Mutating a nanobody against a Methylobacter KfrB protein

The target is a KfrB domain-containing protein from an unclassified Methylobacter, or possibly one domain of it: MKRRVIVMNGQKIVEAEIAGKWVVEKVSKAKGIKPGIYNLYLAIDADKTQALPGFIVHTDNNNVYQKTNQGLVKYDRTDFDNIGLGER

The binder starts as this nanobody, numbered sequentially along its chain: QVQLVESGGGLVQPGGSLRLSCAASGSIDDIDSMGWYRQAPGKQRELVAHIFSSGLKLYADSVKGRFTISRDNAKNTVYLQMNSLKPEDTAVYYCNEGGIEYDISRGTWRPTDDSWGQGTQVTVSS

Co-folded model of the target and the binder:
Amino acid sequence: MKRRVIVMNGQKIVEAEIAGKWVVEKVSKAKGIKPGIYNLYLAIDADKTQALPGFIVHTDNNNVYQKTNQGLVKYDRTDFDNIGLGER
Amino acid sequence: QVQLVESGGGLVQPGGSLRLSCAASGSIDDIDSMGWYRQAPGKQRELVAHIFSSGLKLYADSVKGRFTISRDNAKNTVYLQMNSLKPEDTAVYYCNEGGIEYDISRGTWRPTDDSWGQGTQVTVSS
């Protein structure tokens, strides 16, 4: 199932493509997320050995999505727990 | 804009527990992510714990296994349960509604929103 995130007018809108149509699944406040369209279904697997700059645009049961200077990347949810928060 | 107010700090002995509260003025169901941060005197503010609307929880290595972040939608409150407290946990604790962004120049995650309340003081001393 294809999903995208639309950020506009202070809102984050999560949509899924169902039967050729985009259907809203959730709306939330978009604090600190730049306006735009984030096509989650086009995200590429992140290189876990290399930290990339960028904000977390979305999380779900399986993945964490980061908008980076190299495009939209995704991490397995369990791998993201092991990336750390900058503490070492 | 959702307004957040920290509370629950205090003086506690090493090994003790505290629960911090972050009360929201609006529904926390609408909040995509939230985090707890802390700042000790002379140090930079650091991420302690973060929670996403998906239920994903992240912790700084220094607090893993001791601290738990949670949400209570009925009370519009996010909690930080702090167990096995140590003197190095002494700091002002802040909650923040923003997401997180990796800052490659600093090598750390930081909040995407830089608005801060007054925080709540936690002091751990024998």

All structures and binding outcomes here are computed predictions, and none has been checked by experiment.

1. What happens when the starting binder takes Ser54Asn in CDR2 and Glu97Gln, Tyr102Thr and Gly107Val in CDR3? Predicted binding is far weaker. Originally, Ser54 hydrogen-bonds to target Thr59 and Arg77, Glu97 forms a salt bridge with target Lys31, Tyr102 rests against target Ala51 and Pro53, and Gly107 grazes target Gly86. The variant cannot be placed reliably on the target. Losing a charge and an aromatic ring may contribute, but the four effects cannot be separated.

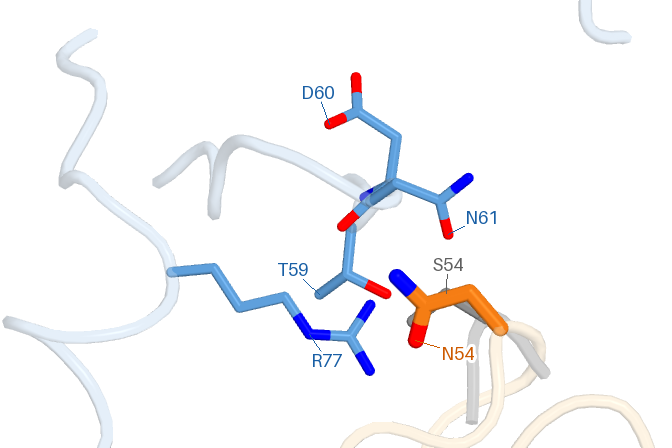
Ser54Asn overlaid on the earlier pose, with the old side chain gray, the new one orange, and target Thr59, Asp60 and Arg77 blue. Only one of the repeated predictions is pictured each time, with dashes for its possible hydrogen bonds; only those that persist from model to model count as bonds in the text.

2. How does the starting design respond to Leu58Gln in CDR2 with Ile104Val, Thr112Tyr and Asp113Glu in CDR3? Predicted binding is greatly reduced, and no dependable complex emerges. Before mutation, Leu58 lies against target Phe80, Asp81 and Leu85, while the other three meet target Pro53, Gly32 and Lys31, respectively. A polar glutamine plausibly suits the largely hydrophobic patch less well than leucine, though any of the four mutations could be responsible.

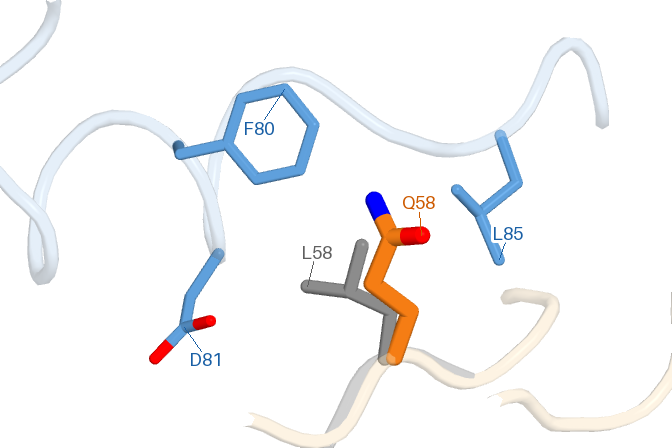
Leu58Gln overlaid on the earlier pose, beside target Phe80, Asp81 and Leu85.

3. What do Ser54Val and Gly107Ala do together? The predicted effect is strongly negative. Val54 still touches target Asp60 and reaches target Arg77 through its backbone, but it lacks the hydroxyl that bonds to target Thr59 and Arg77. Ala107 has no lasting contact, and binder Trp109 loses its hydrogen bond to the backbone of target Gly84. The missing hydroxyl is a likely cause, although it is not tested alone.

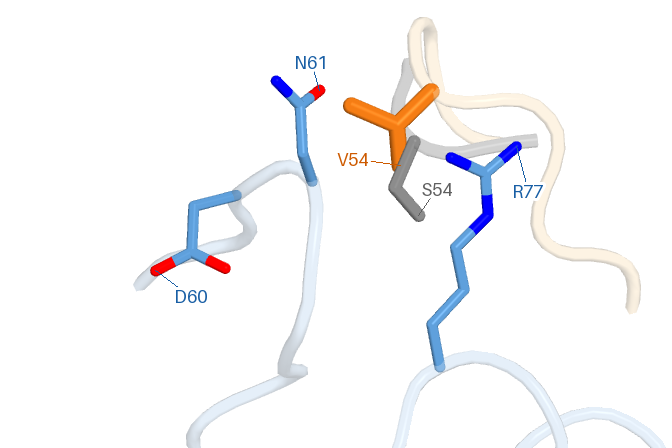
Ser54Val near target Asp60, Asn61 and Arg77, with the old binder overlaid on the new pose.

4. What follows from Asp32Gly, Ser53Arg, Tyr102His and Asp113Asn, spread over all three binder loops? The variant underperforms badly in silico and has no trustworthy pose. In the starting design, Asp32 and Asp113 form salt bridges with target Lys12 and Lys31, Ser53 brushes target Lys26, and Tyr102 covers target Ala51 and Pro53. Removing two acids and adding an arginine near these lysines probably spoils the charge match.

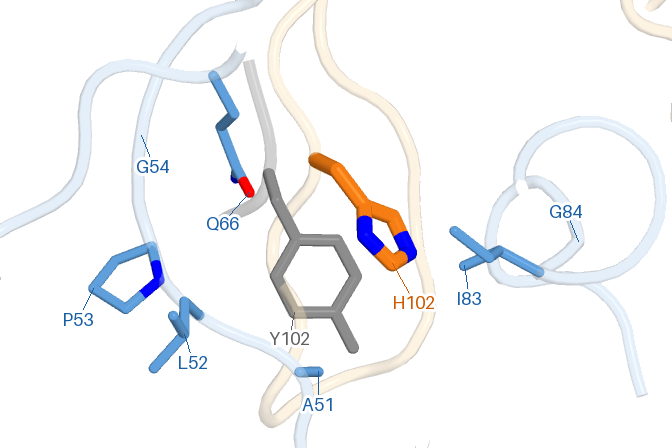
Tyr102His overlaid on the earlier pose, with target Ala51, Pro53 and Gly54.

5. How does the binder fare with Leu58Met in CDR2 and Arg110Gln in CDR3? Predicted binding is essentially unchanged, and neither mutation is kept. Met58 retains the contact with target Phe80 but gives up target Asp81 and Leu85, while binder Leu56 gains contact with target Thr59. Position 110 has no steady partner before or after. A flexible hydrophobic side chain seems an adequate substitute at 58.

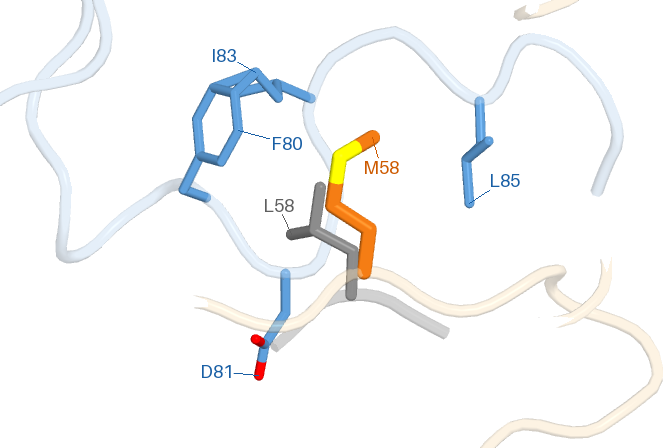
Leu58Met with target Phe80, Asp81, Ile83 and Leu85.

6. What if Arg110Gln is paired with Gly107Ser instead? The predicted effect is about neutral, so the starting design remains the best design so far. Serine, like glycine, only skims target Gly86, and Gln110 has no lasting contact. These positions apparently contribute too little to the interface for these substitutions to matter.

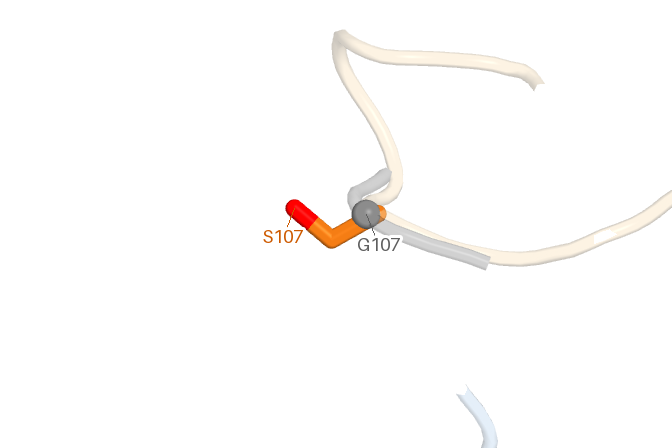
Gly107Ser, with no target residue close enough to be drawn.

7. What do Ser53Arg and Asp113Asn do without their companions from trial 4? Predicted binding is again much weaker, with no reliable placement. The pair removes the charge behind Asp113's salt bridge to target Lys31 and puts a positive side chain where Ser53 approaches target Lys26. This fits the electrostatic explanation, though it leaves open which mutation matters more.

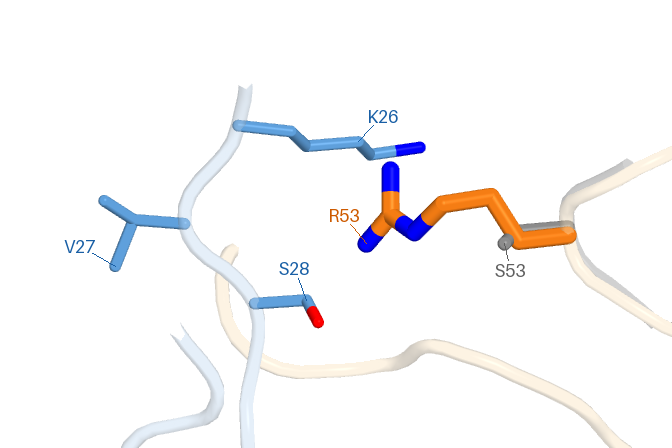
Ser53Arg overlaid on the earlier pose, near target Lys26, Val27 and Ser28.

8. What comes of Gly55His, Leu56Gly and Tyr59Phe in CDR2, plus Ile100Tyr in CDR3? The combination is computed to be highly unfavorable, and its pose is uncertain. Binder Gly55 and Tyr59 originally make only marginal contact. Leu56, however, leans on target Arg77, and Ile100 both packs against target Ile56 and hydrogen-bonds to its backbone. Glycine may leave a gap at 56, while tyrosine may crowd the backbone pairing at 100.

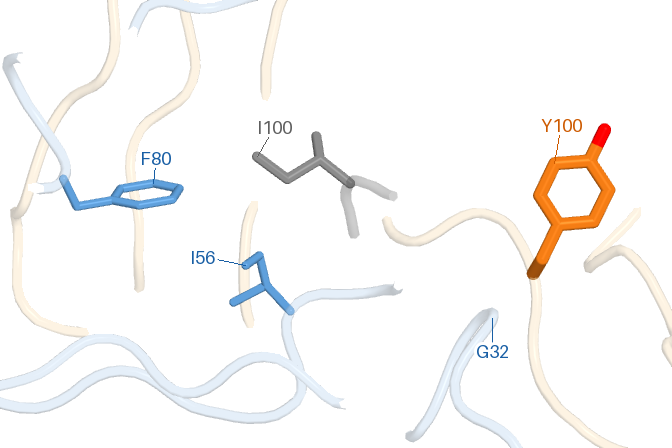
Ile100Tyr overlaid on the earlier pose, with target Gly32, Ile56 and Phe80.

9. How are two new tyrosines, Leu58Tyr and Glu97Tyr, received? Predicted binding is sharply reduced, leaving no credible bound arrangement. One ring replaces the leucine against target Phe80 and Leu85, and the other replaces the acid paired with target Lys31. Added bulk, lost charge or both could explain the result.

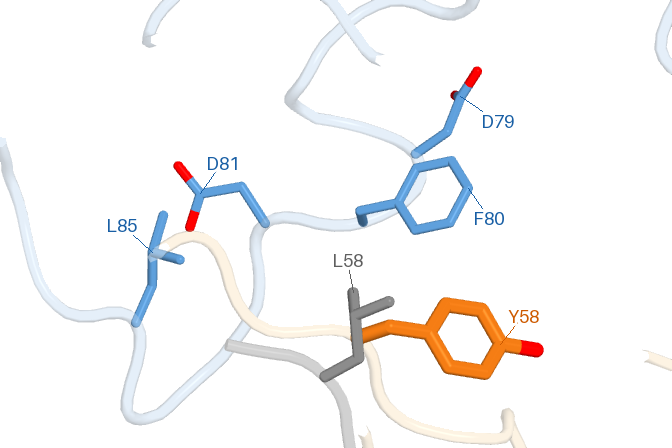
Leu58Tyr with target Asp79, Phe80, Asp81 and Leu85.

10. What is the effect of Met34Val in CDR1 with Gly99Ala, Gly107Ser and Thr108Val in CDR3? Predicted binding is stronger, and all four are carried forward in the best design so far. Where Gly99 only grazes target Lys31, Ala99 forms a backbone-to-backbone hydrogen bond with it and sits against target Gly32. Position 34 still has no steady contact, Ser107 skims target Gly86 and Glu87, and Val108 just reaches target Leu85. Alanine restricts backbone motion and may steady the loop, but its share of the gain is not isolated.

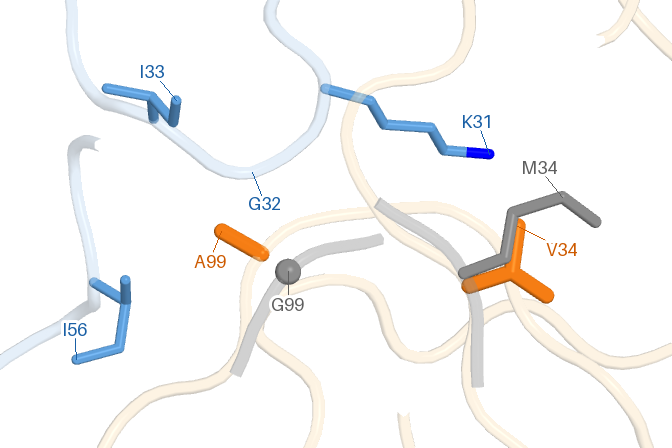
Gly99Ala and Met34Val with target Lys31, Gly32, Ile33 and Ile56.

11. On this new background, what do Phe52Leu in CDR2 and Glu97Leu in CDR3 do? The predicted effect is strongly negative, and the complex cannot be modelled with confidence. In the best design so far, Phe52 lies across target Ile56 and Thr59, and Glu97 touches target Lys31, now without a salt bridge. Leucine may cover less surface than the ring at 52, and probably suits the lysine near 97 less well than an acid.

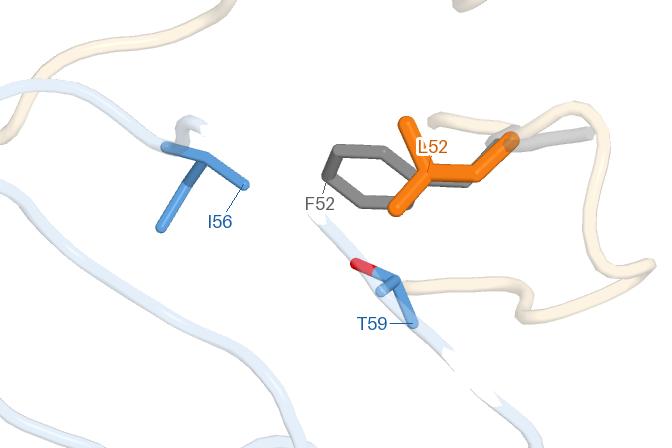
Phe52Leu with target Ile56 and Thr59.

12. How does the design fare with Leu58Phe, Ile100Phe, Ser107Gly and Ser115Arg? It underperforms by a wide margin in silico, without a dependable pose. Beforehand, Leu58 meets target Phe80 and Ile100 pairs with the backbone of target Ile56, while Ser107 and Ser115 make only glancing contacts, the latter with target Lys31. The rings may fit poorly, echoing trials 8 and 9, and the arginine may repel that lysine.

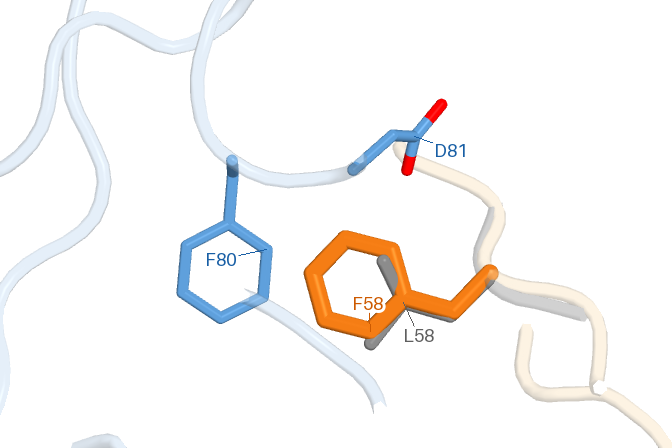
Leu58Phe overlaid on the earlier pose, beside target Phe80 and Asp81.

13. What results from Asp30Arg in CDR1 and Gly55His in CDR2? Predicted binding is far weaker. Asp30 rests on target Lys29 and shares a backbone hydrogen bond with it, whereas Arg30 hardly reaches it, possibly because like charges repel. His55, like the glycine, only brushes target Arg77. Elsewhere, binder Ser54 loses its hydrogen bond to that arginine and its contact with target Asp60, and binder Asp32 stops packing against target Lys12. A new contact between binder Lys64 and target Asn82 evidently does not compensate.

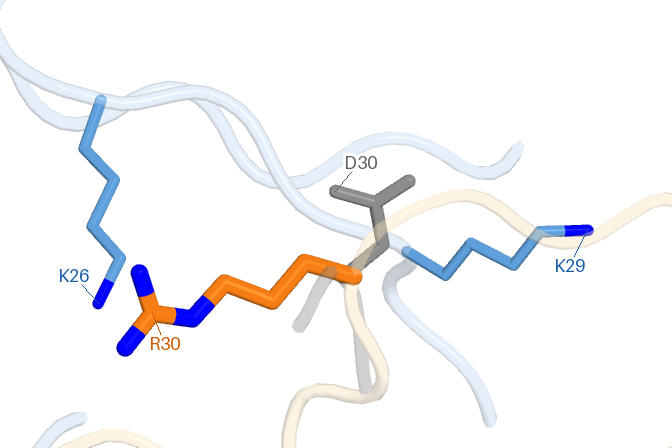
Asp30Arg with target Lys26 and Lys29.

14. What about Asp32Ile together with Tyr102Asn? This pair is computed to be very unfavorable, and no convincing pose is found. Isoleucine cannot reproduce Asp32's salt bridge with target Lys12. Asparagine could in principle keep Tyr102's backbone bond to target Gly54, but it has no ring to lay against target Ala51 and Pro53. Either loss might account for the decline.

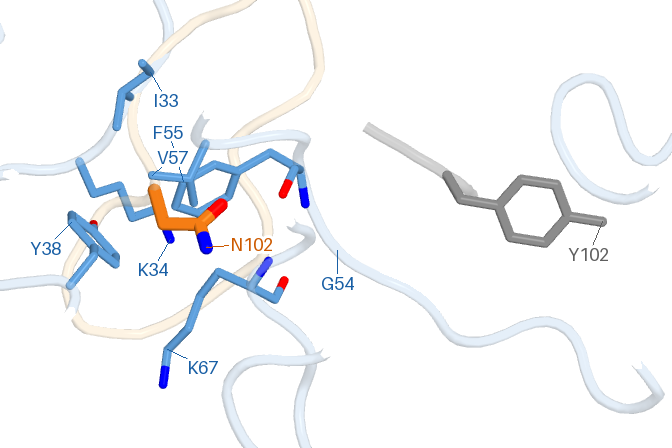
Tyr102Asn overlaid on the earlier pose, with target residues including Gly54, Phe55 and Val57.

15. What happens with Leu56Asp in CDR2 and Ile100Val in CDR3? Predicted binding is greatly reduced. Asp56 gains a salt bridge with target Arg77, and Val100 keeps the backbone bond to target Ile56 while also packing against it. However, binder Ser54 loses its hydrogen bond to target Arg77 and its packing on target Thr59 and Asp60. The new acid may compete for the arginine, a reminder that an added salt bridge can come at a neighbor's expense.

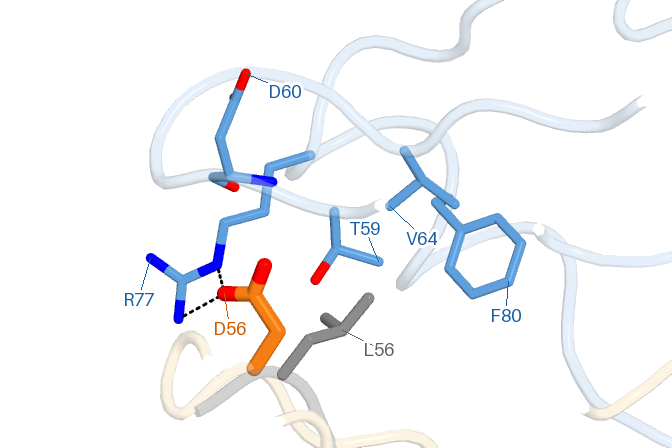
Leu56Asp with target Thr59, Asp60, Arg77 and Phe80.

16. How do Ile100Phe and Ile104Gly, both in CDR3, affect the design? The predicted effect is large and negative, with no reliable bound structure. Glycine removes the side chain that rests on target Pro53, and phenylalanine puts a ring where the binder pairs with the backbone of target Ile56. Trials 8 and 12 also suggest that a ring fits poorly at 100, although other mutations accompany it each time.

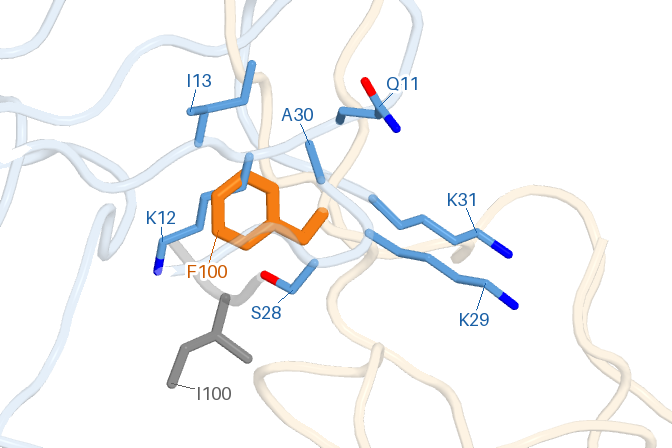
Ile100Phe overlaid on the earlier pose, with target residues including Lys12, Lys29 and Lys31.

17. What do Glu101Ser and Ile104Leu do in the same loop? Predicted binding is improved, and both join the best design so far. Ser101 keeps the glutamate's contact with target Phe55 and adds a hydrogen bond to the backbone of target Gly54. Leu104 reaches target Ala51 as well as Pro53, where isoleucine meets only the proline. A short hydrogen-bonding side chain and a differently branched hydrophobic one may both fit this surface more closely.

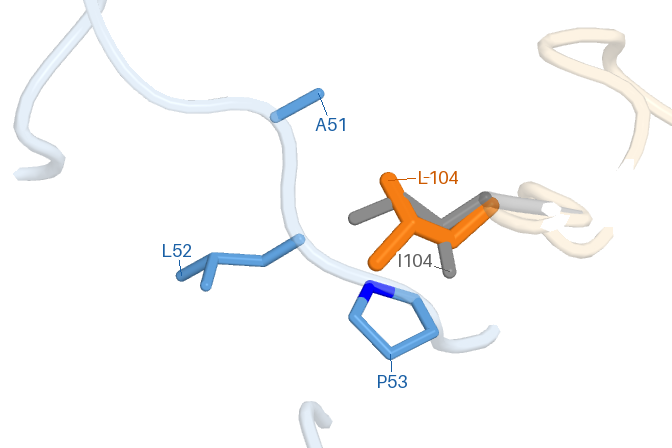
Ile104Leu with target Ala51, Leu52 and Pro53.

18. What follows from Phe52Trp and Tyr59Arg in CDR2 with Ile100Ser and Leu104Lys in CDR3? Predicted binding is much weaker, and none is kept. Trp52 retains contact with target Ile56 and Thr59, Arg59 stays peripheral, and Ser100 keeps its backbone bond, but Lys104 loses target Ala51. Binder Ala99 trades its contacts with target Lys31 and Gly32 for Ile33, while binder Glu97 and Thr112 gain polar interactions with that lysine. These mixed changes do not clearly explain so large a drop.

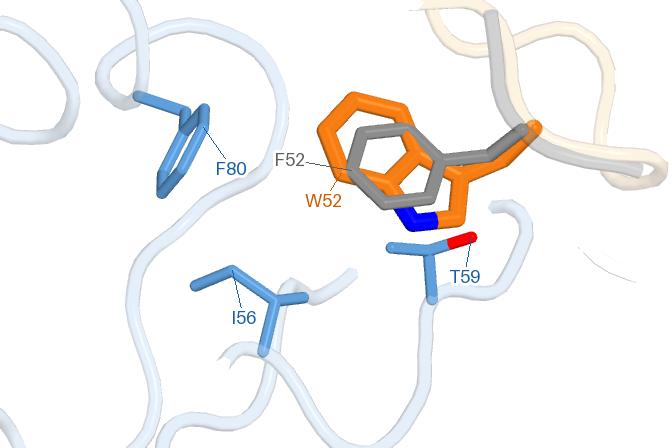
Phe52Trp with target Ile56, Thr59 and Phe80.

The best design overall comes from trial 17 and carries Met34Val, Gly99Ala, Glu101Ser, Ile104Leu, Gly107Ser and Thr108Val. It far outperforms the starting design in silico and has a confidently predicted interface.

Its sequence is: QVQLVESGGGLVQPGGSLRLSCAASGSIDDIDSVGWYRQAPGKQRELVAHIFSSGLKLYADSVKGRFTISRDNAKNTVYLQMNSLKPEDTAVYYCNEGAISYDLSRSVWRPTDDSWGQGTQVTVSS

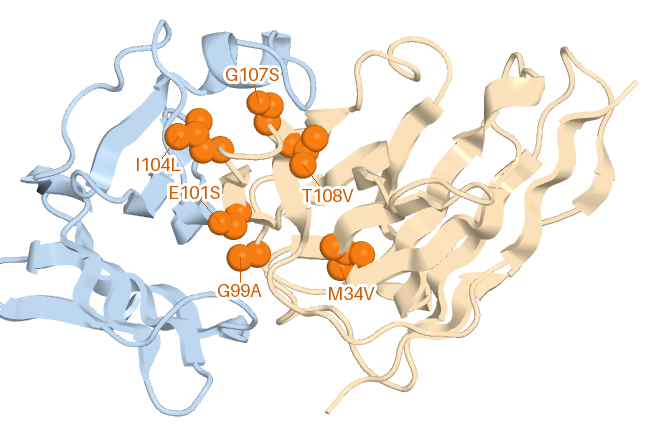
The whole final complex, with the target pale blue, the binder pale orange and side chains that differ from the start as orange spheres.

Against this target, the predictions favor a CDR3 that pairs backbone to backbone, with binder Ala99, Ile100 and Tyr102 bonding to target Lys31, Ile56 and Gly54, respectively. The preferred side chains are alanine at 99, isoleucine at 100, a small hydrogen-bonding serine at 101, and tyrosine and leucine at 102 and 104 over target Ala51 and Pro53.

They also favor hydrophobic cover for target Ile56, Phe80 and Leu85, supplied by binder Leu47, Phe52, Leu56, Leu58 and Trp109, with methionine tolerated at 58. Beside this patch, the hydroxyl of binder Ser54 links target Thr59 and Arg77. Acids at binder positions 30, 32, 97 and 113 complement target Lys12, Lys29 and Lys31.

The predictions argue against removing those acids, adding arginine near the target's lysines, placing aromatic rings at binder positions 58 or 100, replacing binder Tyr102, or disturbing the contacts of binder Ser54. Because every trial combines mutations, these preferences are inferences from recurring patterns, and the contribution of each single residue remains uncertain.